The starting design is a nanobody that rests against a helical face of its target, an antibiotic biosynthesis monooxygenase from Glycomyces. All structures and effects on binding described here are computed estimates, not measurements.

Target sequence: MRSHRPHHNARAAPVQSSIGSGYGGAMIVVHAYVYAQTEHREAYRAGLQAMREATLAGDAGCLEYSVWADSDDPDKFVFVERWTDLASLKAHIDAPHHVGASAALEALRARPADIHVFEAEPIDL

Starting nanobody: QVQLVETGGGLVQPGGSLRLSCTASGFDFRGAMMTWYRQAPGKQRELVAVIILADGVTNYTDSVRGRFTISRDNTKNMVYLQMNSLKPEDTAVYYCNVIANPSWGQGTQVTVSS

The two are predicted to dock like this:
């Protein structure tokens, strides 16, 4: 039997990816594109960094939370996020630091955030 | 570490005014995003107002916009919340904080009652 199930033995920690996950090992990927008003760009960048710091310090299930600046448009940034499951992402969205930072950042934003959420599994190339 | 002390609460009649103060220490006040939150009995803590200290830019939750004003005095390391036209539904414990700080002060009680 089950020799057809390599059980993710080559590279994964297959026990973790198979056990306890509501998605059977899938993770949640978020790309959130955000745009600063030019005159507030520096305060905006500092606010994005504060959000990242709070998230990494206190939000369970956060696997990645990075902030990148666009190479051509200095007012454009993206959050690149990975979460163990949707419940962890929802808890992050409702956290006081996220609610507070989002309200502050909204005041400095040139346009609404453009947020994309995916359910994904990593693959080898 | 970070210390945040809220003062200025009290009992006031509907339509009245109060000014809350937040004394801050243990972090760089001038680079911070400072917030006021409130928590009514049996409810979750909710955002009231935010100020970005570098630019002085503010934002408010809709229920207080036009009635409350958040402000700062960077030379005194103070953040304020001027509350005008107070309503019974503004009754809560009010907390100040800085984004990324996980700890809360004791807050200051505001009670709006006839």
């Amino acid at each position: 039997m089950r020799s057809h199930r390599p059980h993710h033995n080559a590279r994964a920690a297959p026990v973790q990816s198979s056990i306890g996950s509501g998605y059977g090992g899938a993770m949640i990927v978020v790309h959130a594109y955000v745009y600063a008003q030019t005159e507030h760009r520096e305060a905006y960048r500092a606010g994005l960094q504060a959000m990242r710091e709070a998230t990494l310090a206190g939000d369970a299930g956060c696997l990645e939370y990075s902030v990148w600046a666009d190479s051509d448009d200095p007012d454009k940034f993206v959050f690149v996020e990975r979460w163990t499951d949707l419940a962890s992402l929802k808890a992050h969205i409702d956290a006081p630091h996220h609610v507070g930072a989002s309200a502050a950042l909204e005041a400095l934003r040139a346009r609404p955030a453009d947020i994309h959420v995916f359910e994904a599994e990593p693959i080898d190339l | 570490q970070v210390q945040l002390v809220e003062t200025g609460g009290g009992l006031v009649q509907p339509g009245g005014s109060l000014r809350l103060s937040c004394t801050a220490s243990g972090f760089d006040f001038r680079g911070a995003m400072m917030t006021w939150y409130r928590q009514a009995p049996g409810k979750q803590r909710e955002l009231v107002a935010v100020i970005i200290l570098a630019d002085g830019v503010t934002n408010y939750t809709d229920s207080v916009r036009g009635r409350f004003t958040i402000s700062r005095d960077n030379t005194k390391n103070m953040v304020y919340l001027q509350m005008n036209s107070l309503k019974p539904e503004d009754t809560a414990v009010y907390y100040c904080n800085v984004i990324a700080n996980p700890s809360w002060g004791q807050g200051t009680q505001v009670t709006v009652s006839s």

Numbering runs sequentially along each chain. The target offers two helical stretches rich in alanine and glycine, roughly Ala43 to Ala54 and Pro96 to Leu108. The binder's Met33, in CDR1, bridges them. CDR2, CDR3 and the framework residues Tyr37, Leu47 and Trp104 cover the second stretch, while CDR3 also reaches the first. Each variant edits the incumbent, the best design so far, and is compared with it.

## Variant 1: Asp55→Met and Ala100→Met

The binder's Asp55, in CDR2, hydrogen-bonds to the target's loop residue His40, and Ala100, in CDR3, touches the target's Ala54. Replacing both with methionine is expected to lower affinity sharply. No reliable pose emerges, so neither edit can be blamed individually.

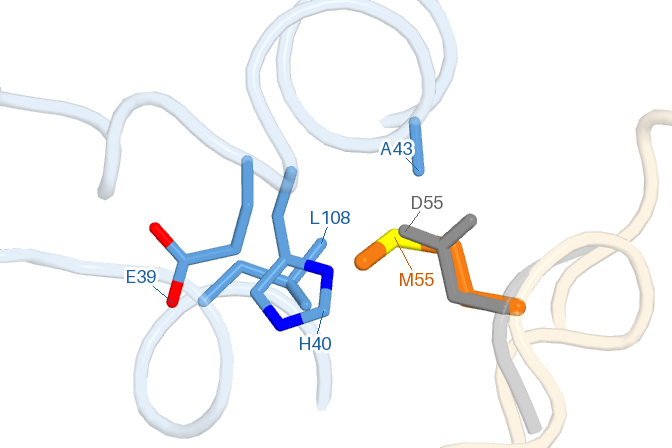
Asp55→Met, overlaid on the incumbent's pose near target His40 and Ala43, with the old side chain gray, the new one orange and target residues blue. Each close-up shows one of several predicted models, with close polar atoms joined by dashes; a bond that most other predictions lack is treated as absent in the text.

## Variant 2: Asp55→Glu and Thr58→Ile

These CDR2 edits lengthen the acid that meets target His40 and replace a threonine that grazes target Ala107. When they are modeled, the complex is greatly destabilized. The binder's placement becomes uncertain, leaving no contacts to explain the loss.

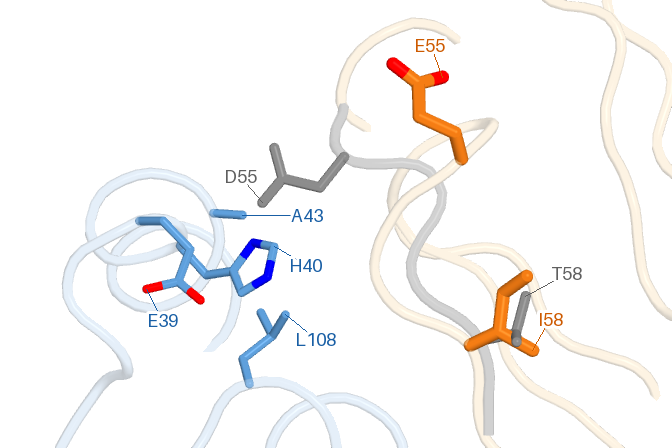
Asp55→Glu and Thr58→Ile, overlaid on the incumbent's pose near target Glu39 and His40.

## Variant 3: Met33→Arg and Ile52→Val

Met33 lies against target Gly47, Ala101 and Ala104, and Ile52, in CDR2, against target Ala104 and Leu108. The variant's predicted grip loosens severely, and no dependable pose is found. Burying arginine's charge on this nonpolar patch could be costly, though the pair does not isolate that effect.

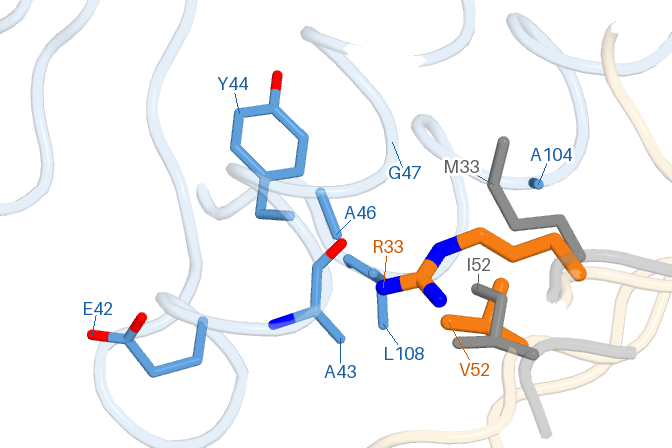
Met33→Arg and Ile52→Val, overlaid on the incumbent's pose near target Gly47, Ala104 and Leu108.

## Variant 4: Ala100→Pro

The binder's Ala100 touches only target Ala54. The predicted outcome of proline here is an improvement, and the variant becomes the incumbent. Pro100 keeps that contact and adds target Ala50 and Glu53. Its ring probably covers more of the helix while restricting the flexibility of CDR3.

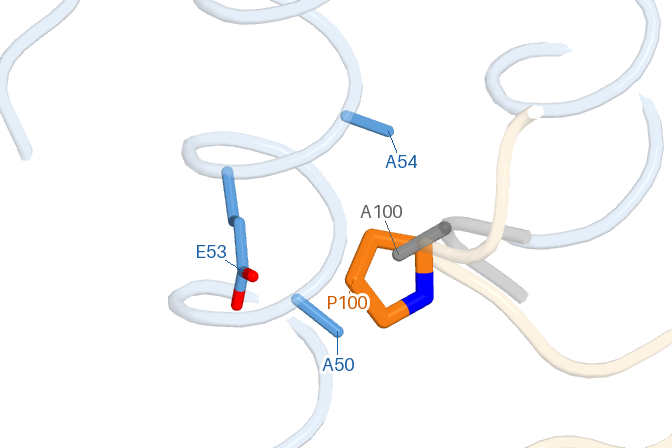
Ala100→Pro beside target Ala50, Glu53 and Ala54.

## Variant 5: Asp28→Ile and Arg30→Lys

Neither of these CDR1 residues makes a lasting target contact. Even so, the edits are expected to strengthen the complex, and both are carried forward. Ile28 stays off the target and Lys30 only brushes target Ala46, but the intervening Phe29 now meets target Gln49, Ala50 and Glu53. The benefit may come from a repositioned loop, and it outweighs Asp55's lost packing against target His40.

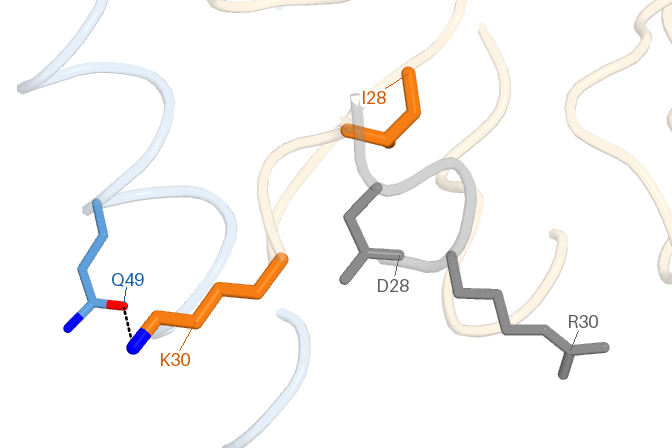
Arg30→Lys and Asp28→Ile near target Gln49, with the old binder overlaid on the new pose.

## Variant 6: Asp55→Ser and Ile99→Val

Asp55 still hydrogen-bonds to target His40, while Ile99, in CDR3, covers target His97, Gly100 and Ala101. Shortening both is expected to lower affinity. Ser55 loses the bond and skims target Ala43. Val99 touches target Ala50 and His97 but gives up Gly100 and Ala101, and the binder's Leu47 also leaves target Gly100. Poorer coverage of this helix may contribute.

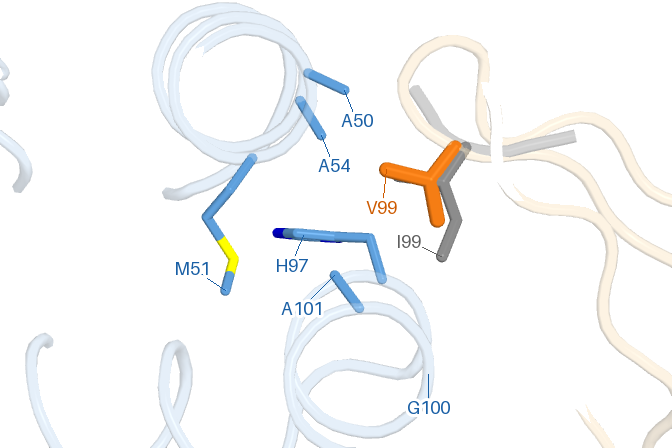
Ile99→Val among target Ala50, His97, Gly100 and Ala101.

## Variant 7: Ile52→Val

This edit removes one methyl group from the side chain facing target Ala104 and Leu108. When it is modeled, the complex is essentially unaffected, and the incumbent stays. Val52 keeps both contacts, suggesting that the methyl is dispensable. The binder's Ala54 and Asp55 gain target Ala43, while Asn59 loses packing against target Ala103. The result also points toward Arg33 as the trouble in variant 3.

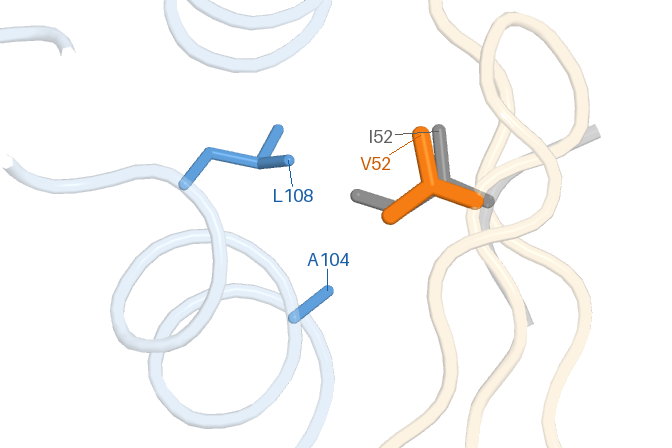
Ile52→Val beside target Ala104 and Leu108.

## Variant 8: Val50→Trp and Asp55→Val

Val50, in CDR2, sits on target Ala103 and Ala104, and Asp55 bonds to target His40. The predicted grip of this variant loosens drastically, with no trustworthy pose. Tryptophan may be too large for a spot so close to the helix, although its effect cannot be separated from that of Val55.

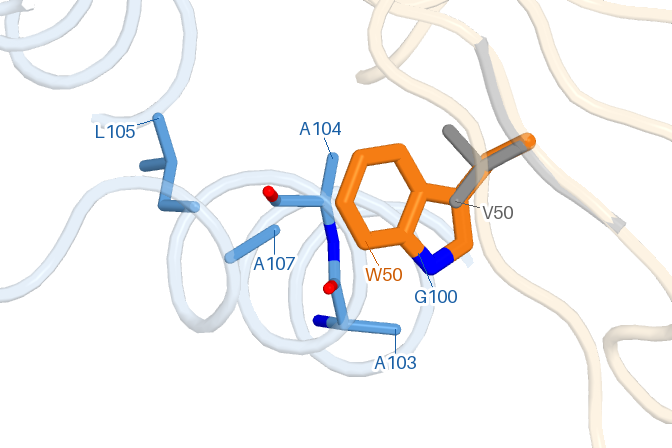
Val50→Trp, overlaid on the incumbent's pose near target Gly100, Ala103 and Ala104.

## Variant 9: Gly31→Ser and Ile52→Thr

Gly31, in CDR1, lightly touches target Ala46, Gly47 and Ala50, and Ile52 rests on target Ala104 and Leu108. The predicted outcome is a large loss. Thr52 keeps its contacts, but Ser31 holds none and Phe29 leaves the target. New hydrogen bonds, from Tyr37 to the backbone of target Gly100 and from Asn59 to target Glu106, do not compensate. A side chain at position 31 may displace CDR1, and threonine brings a hydroxyl to a nonpolar site.

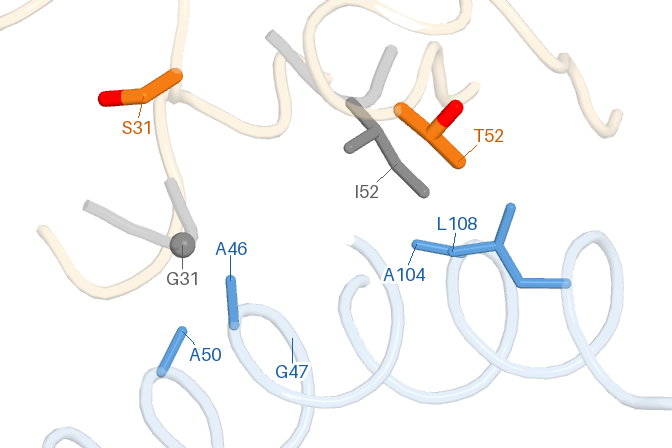
Ile52→Thr and Gly31→Ser with target Ala46, Gly47, Ala50, Ala104 and Leu108.

## Variant 10: Gly31→Thr and Met33→Asp

Gly31 skirts the first target helix, while Met33 now reaches target Leu105 as well as Gly47, Ala101 and Ala104. These edits are expected to weaken the complex greatly. Neither new residue holds a contact, Phe29 again detaches, and the same two hydrogen bonds appear. Aspartate is probably too short and too charged to bridge the helices, and the repeated loss of Phe29's contacts suggests that CDR1 relies on its glycine.

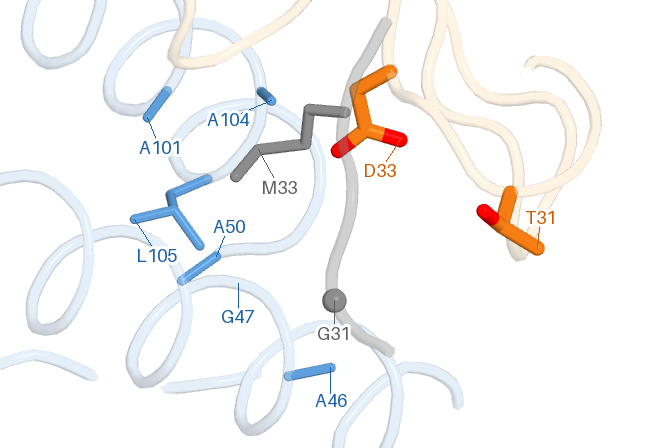
Met33→Asp and Gly31→Thr with target Gly47, Ala50, Ala101, Ala104 and Leu105.

## Variant 11: Ile52→Thr and Asp55→Thr

Ile52 contacts target Ala104 and Leu108, and Asp55 bonds to target His40. Threonine at both positions is expected to lower affinity. Thr52 only grazes its partners, and Thr55 trades the bond for a faint touch on target Ala43. Since the similarly sized valine is tolerated at position 52, polarity is a plausible liability there, though either edit could be responsible.

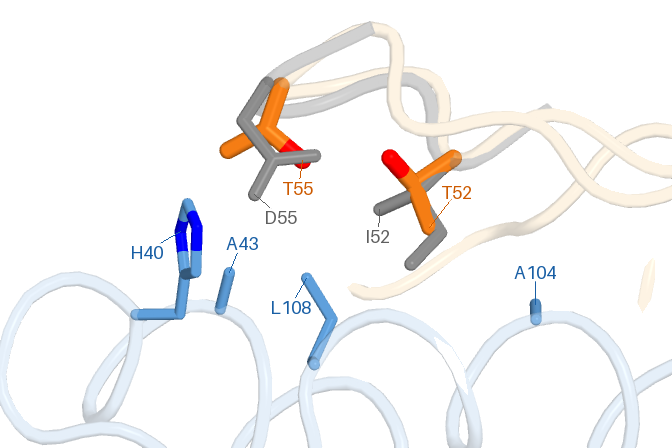
Ile52→Thr and Asp55→Thr with target His40, Ala43, Ala104 and Leu108.

## Variant 12: Met33→Phe and Ile52→Val

Met33 spans target Gly47, Ala101, Ala104 and Leu105, next to Ile52 on target Ala104 and Leu108. When the edits are modeled, the complex is stabilized, and both enter the incumbent. The new residues keep all these partners, and the binder's Val57 gains packing on target Ala107. Because Val52 alone makes little difference, Phe33 probably supplies the benefit, its flat ring suiting the shallow surface left by glycine and alanine.

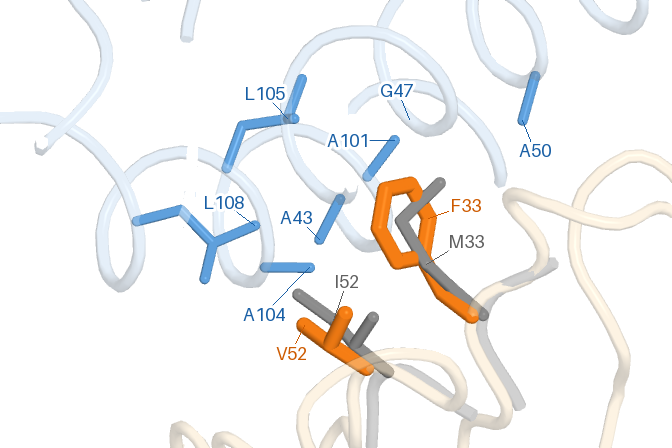
Met33→Phe and Ile52→Val with target Gly47, Ala101, Ala104, Leu105 and Leu108.

## Variant 13: Phe29→Ile and Asp55→Ser

Phe29 lies along target Gln49, Ala50 and Glu53, and Asp55 touches and bonds to target His40. The predicted grip tightens, and this variant becomes the incumbent. Ile29 retains only target Ala50, Ser55 just brushes target His40, Ala43 and Leu108, and Phe33 extends to target Ala50. The central ring may seat better, but the contacts do not clearly explain the gain. The bond to His40 is evidently dispensable here, which casts suspicion on Val99 in variant 6.

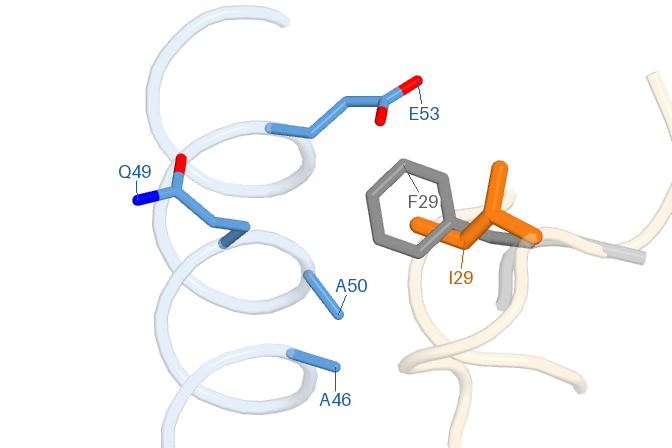
Phe29→Ile beside target Ala46, Gln49, Ala50 and Glu53.

## Variant 14: Val52→Tyr and Val57→Arg

These CDR2 valines share target Leu108, with Val52 also on target Ala104 and Val57 on target Ala107. The predicted outcome of enlarging them is a heavy loss. Tyr52 swings toward the first helix, hydrogen-bonding to the backbone of target Ala43 and Gly47, while Arg57 reaches target His40. Both still touch target Leu108 but abandon their alanines. The new bonds seem a poor exchange for that close nonpolar fit.

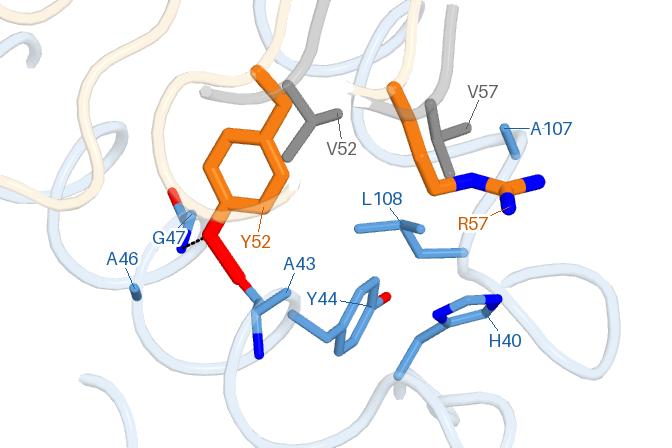
Val52→Tyr and Val57→Arg with target His40, Ala43, Gly47, Ala107 and Leu108.

## Variant 15: Ile29→Val and Ile99→Thr

Ile29 touches target Ala50, and Ile99 covers target His97, Gly100 and Ala101. The two edits are expected to weaken the complex markedly. Val29 makes only glancing contacts, and Thr99 exchanges its former partners for target Ala50. Phe33 loses target Ala50 and Leu47 loses target Gly100. The resemblance to variant 6 suggests that a shorter residue at position 99 unsettles the surrounding packing.

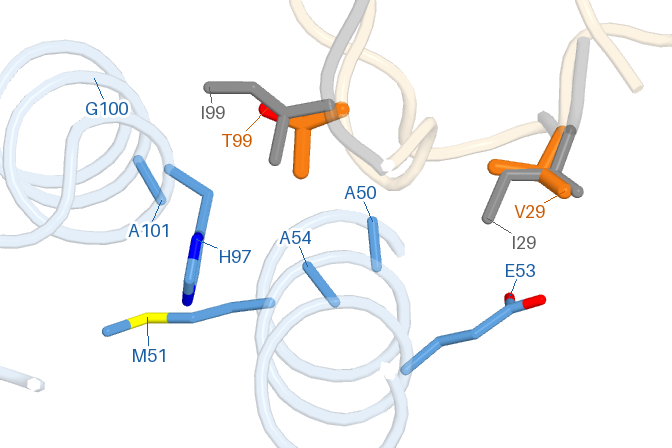
Ile99→Thr and Ile29→Val with target Ala50, Glu53, His97, Gly100 and Ala101.

## Variant 16: Asn59→Gln

Asn59, in CDR2, hydrogen-bonds to the backbone of target Ala103. Lengthening it by one methylene is expected to lower affinity. Gln59 lies against target Ala103 and Ala107 without the bond, while Val50 and Val57 lose their respective contacts with those alanines. The longer amide apparently overshoots its partner and displaces its neighbors.

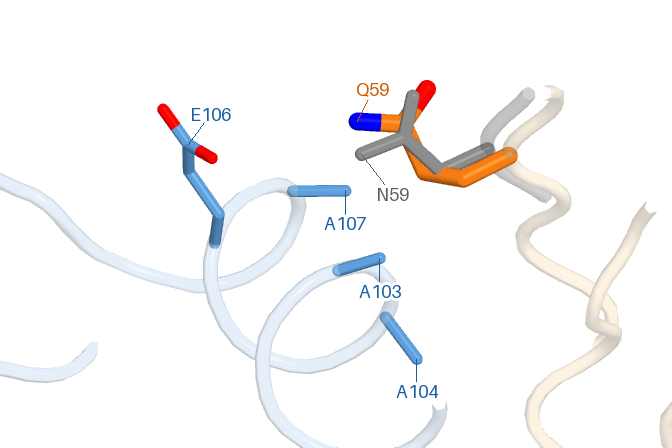
Asn59→Gln beside target Ala103, Ala104, Glu106 and Ala107.

## Variant 17: Ile99→Leu

This edit moves the branch point of the side chain covering target His97, Gly100 and Ala101. When it is modeled, the complex is strongly destabilized. Leu99 misses target Gly100, and both Phe33 and Pro100 lose target Ala50. Since leucine matches isoleucine in size and nonpolar character, shape is the likely cause.

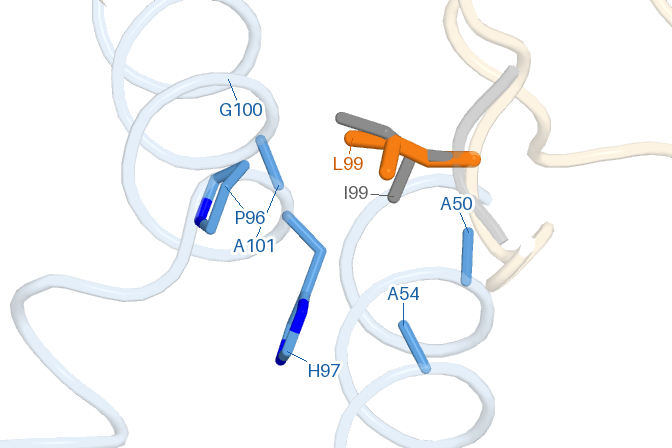
Ile99→Leu among target Ala50, His97, Gly100 and Ala101.

## What the target wants

The best design is variant 13, which carries Asp28→Ile, Phe29→Ile, Arg30→Lys, Met33→Phe, Ile52→Val, Asp55→Ser and Ala100→Pro. Its interface is confidently modeled, and it is predicted to bind far better than the start.

Final nanobody: QVQLVETGGGLVQPGGSLRLSCTASGFIIKGAFMTWYRQAPGKQRELVAVIVLASGVTNYTDSVRGRFTISRDNTKNMVYLQMNSLKPEDTAVYYCNVIPNPSWGQGTQVTVSS

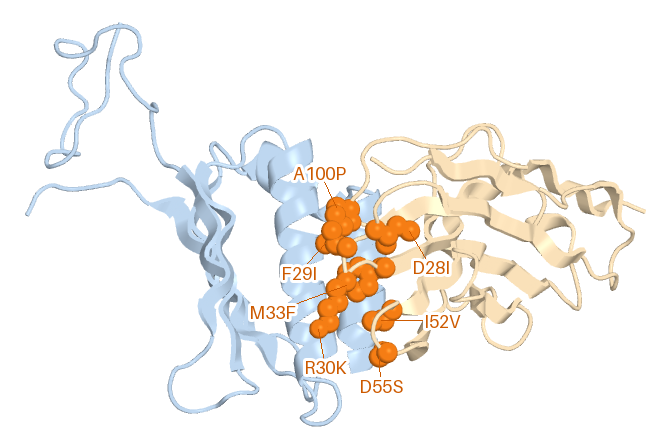
The final complex, with the target pale blue, the binder pale orange and the side chains that differ from the start as orange spheres.

The predictions favor closely fitted nonpolar side chains across the target's two helices. The binder's position 33 suits an aromatic ring, spanning target Gly47, Ala50, Ala101, Ala104 and Leu105. Position 99 favors isoleucine specifically, over target His97, Gly100 and Ala101, with Pro100 alongside on target Ala50, Glu53 and Ala54. Valines at 50, 52 and 57 cover target Ala103, Ala104, Ala107 and Leu108, and Asn59 has the right reach for the backbone of target Ala103. Framework Tyr37, Leu47 and Trp104 hold the region from target Pro96 to Gly100, although no variant tests them. At the rim, Ile29 and Ser55 are favored as a pair.

The predictions disfavor charge at binder position 33, any tested replacement of Ile99, and glutamine at 59. Paired edits also caution against a side chain at 31, threonine at 52, and bulky residues at 50, 52 or 57. On this surface, added hydrogen bonds are not predicted to make up for lost nonpolar packing.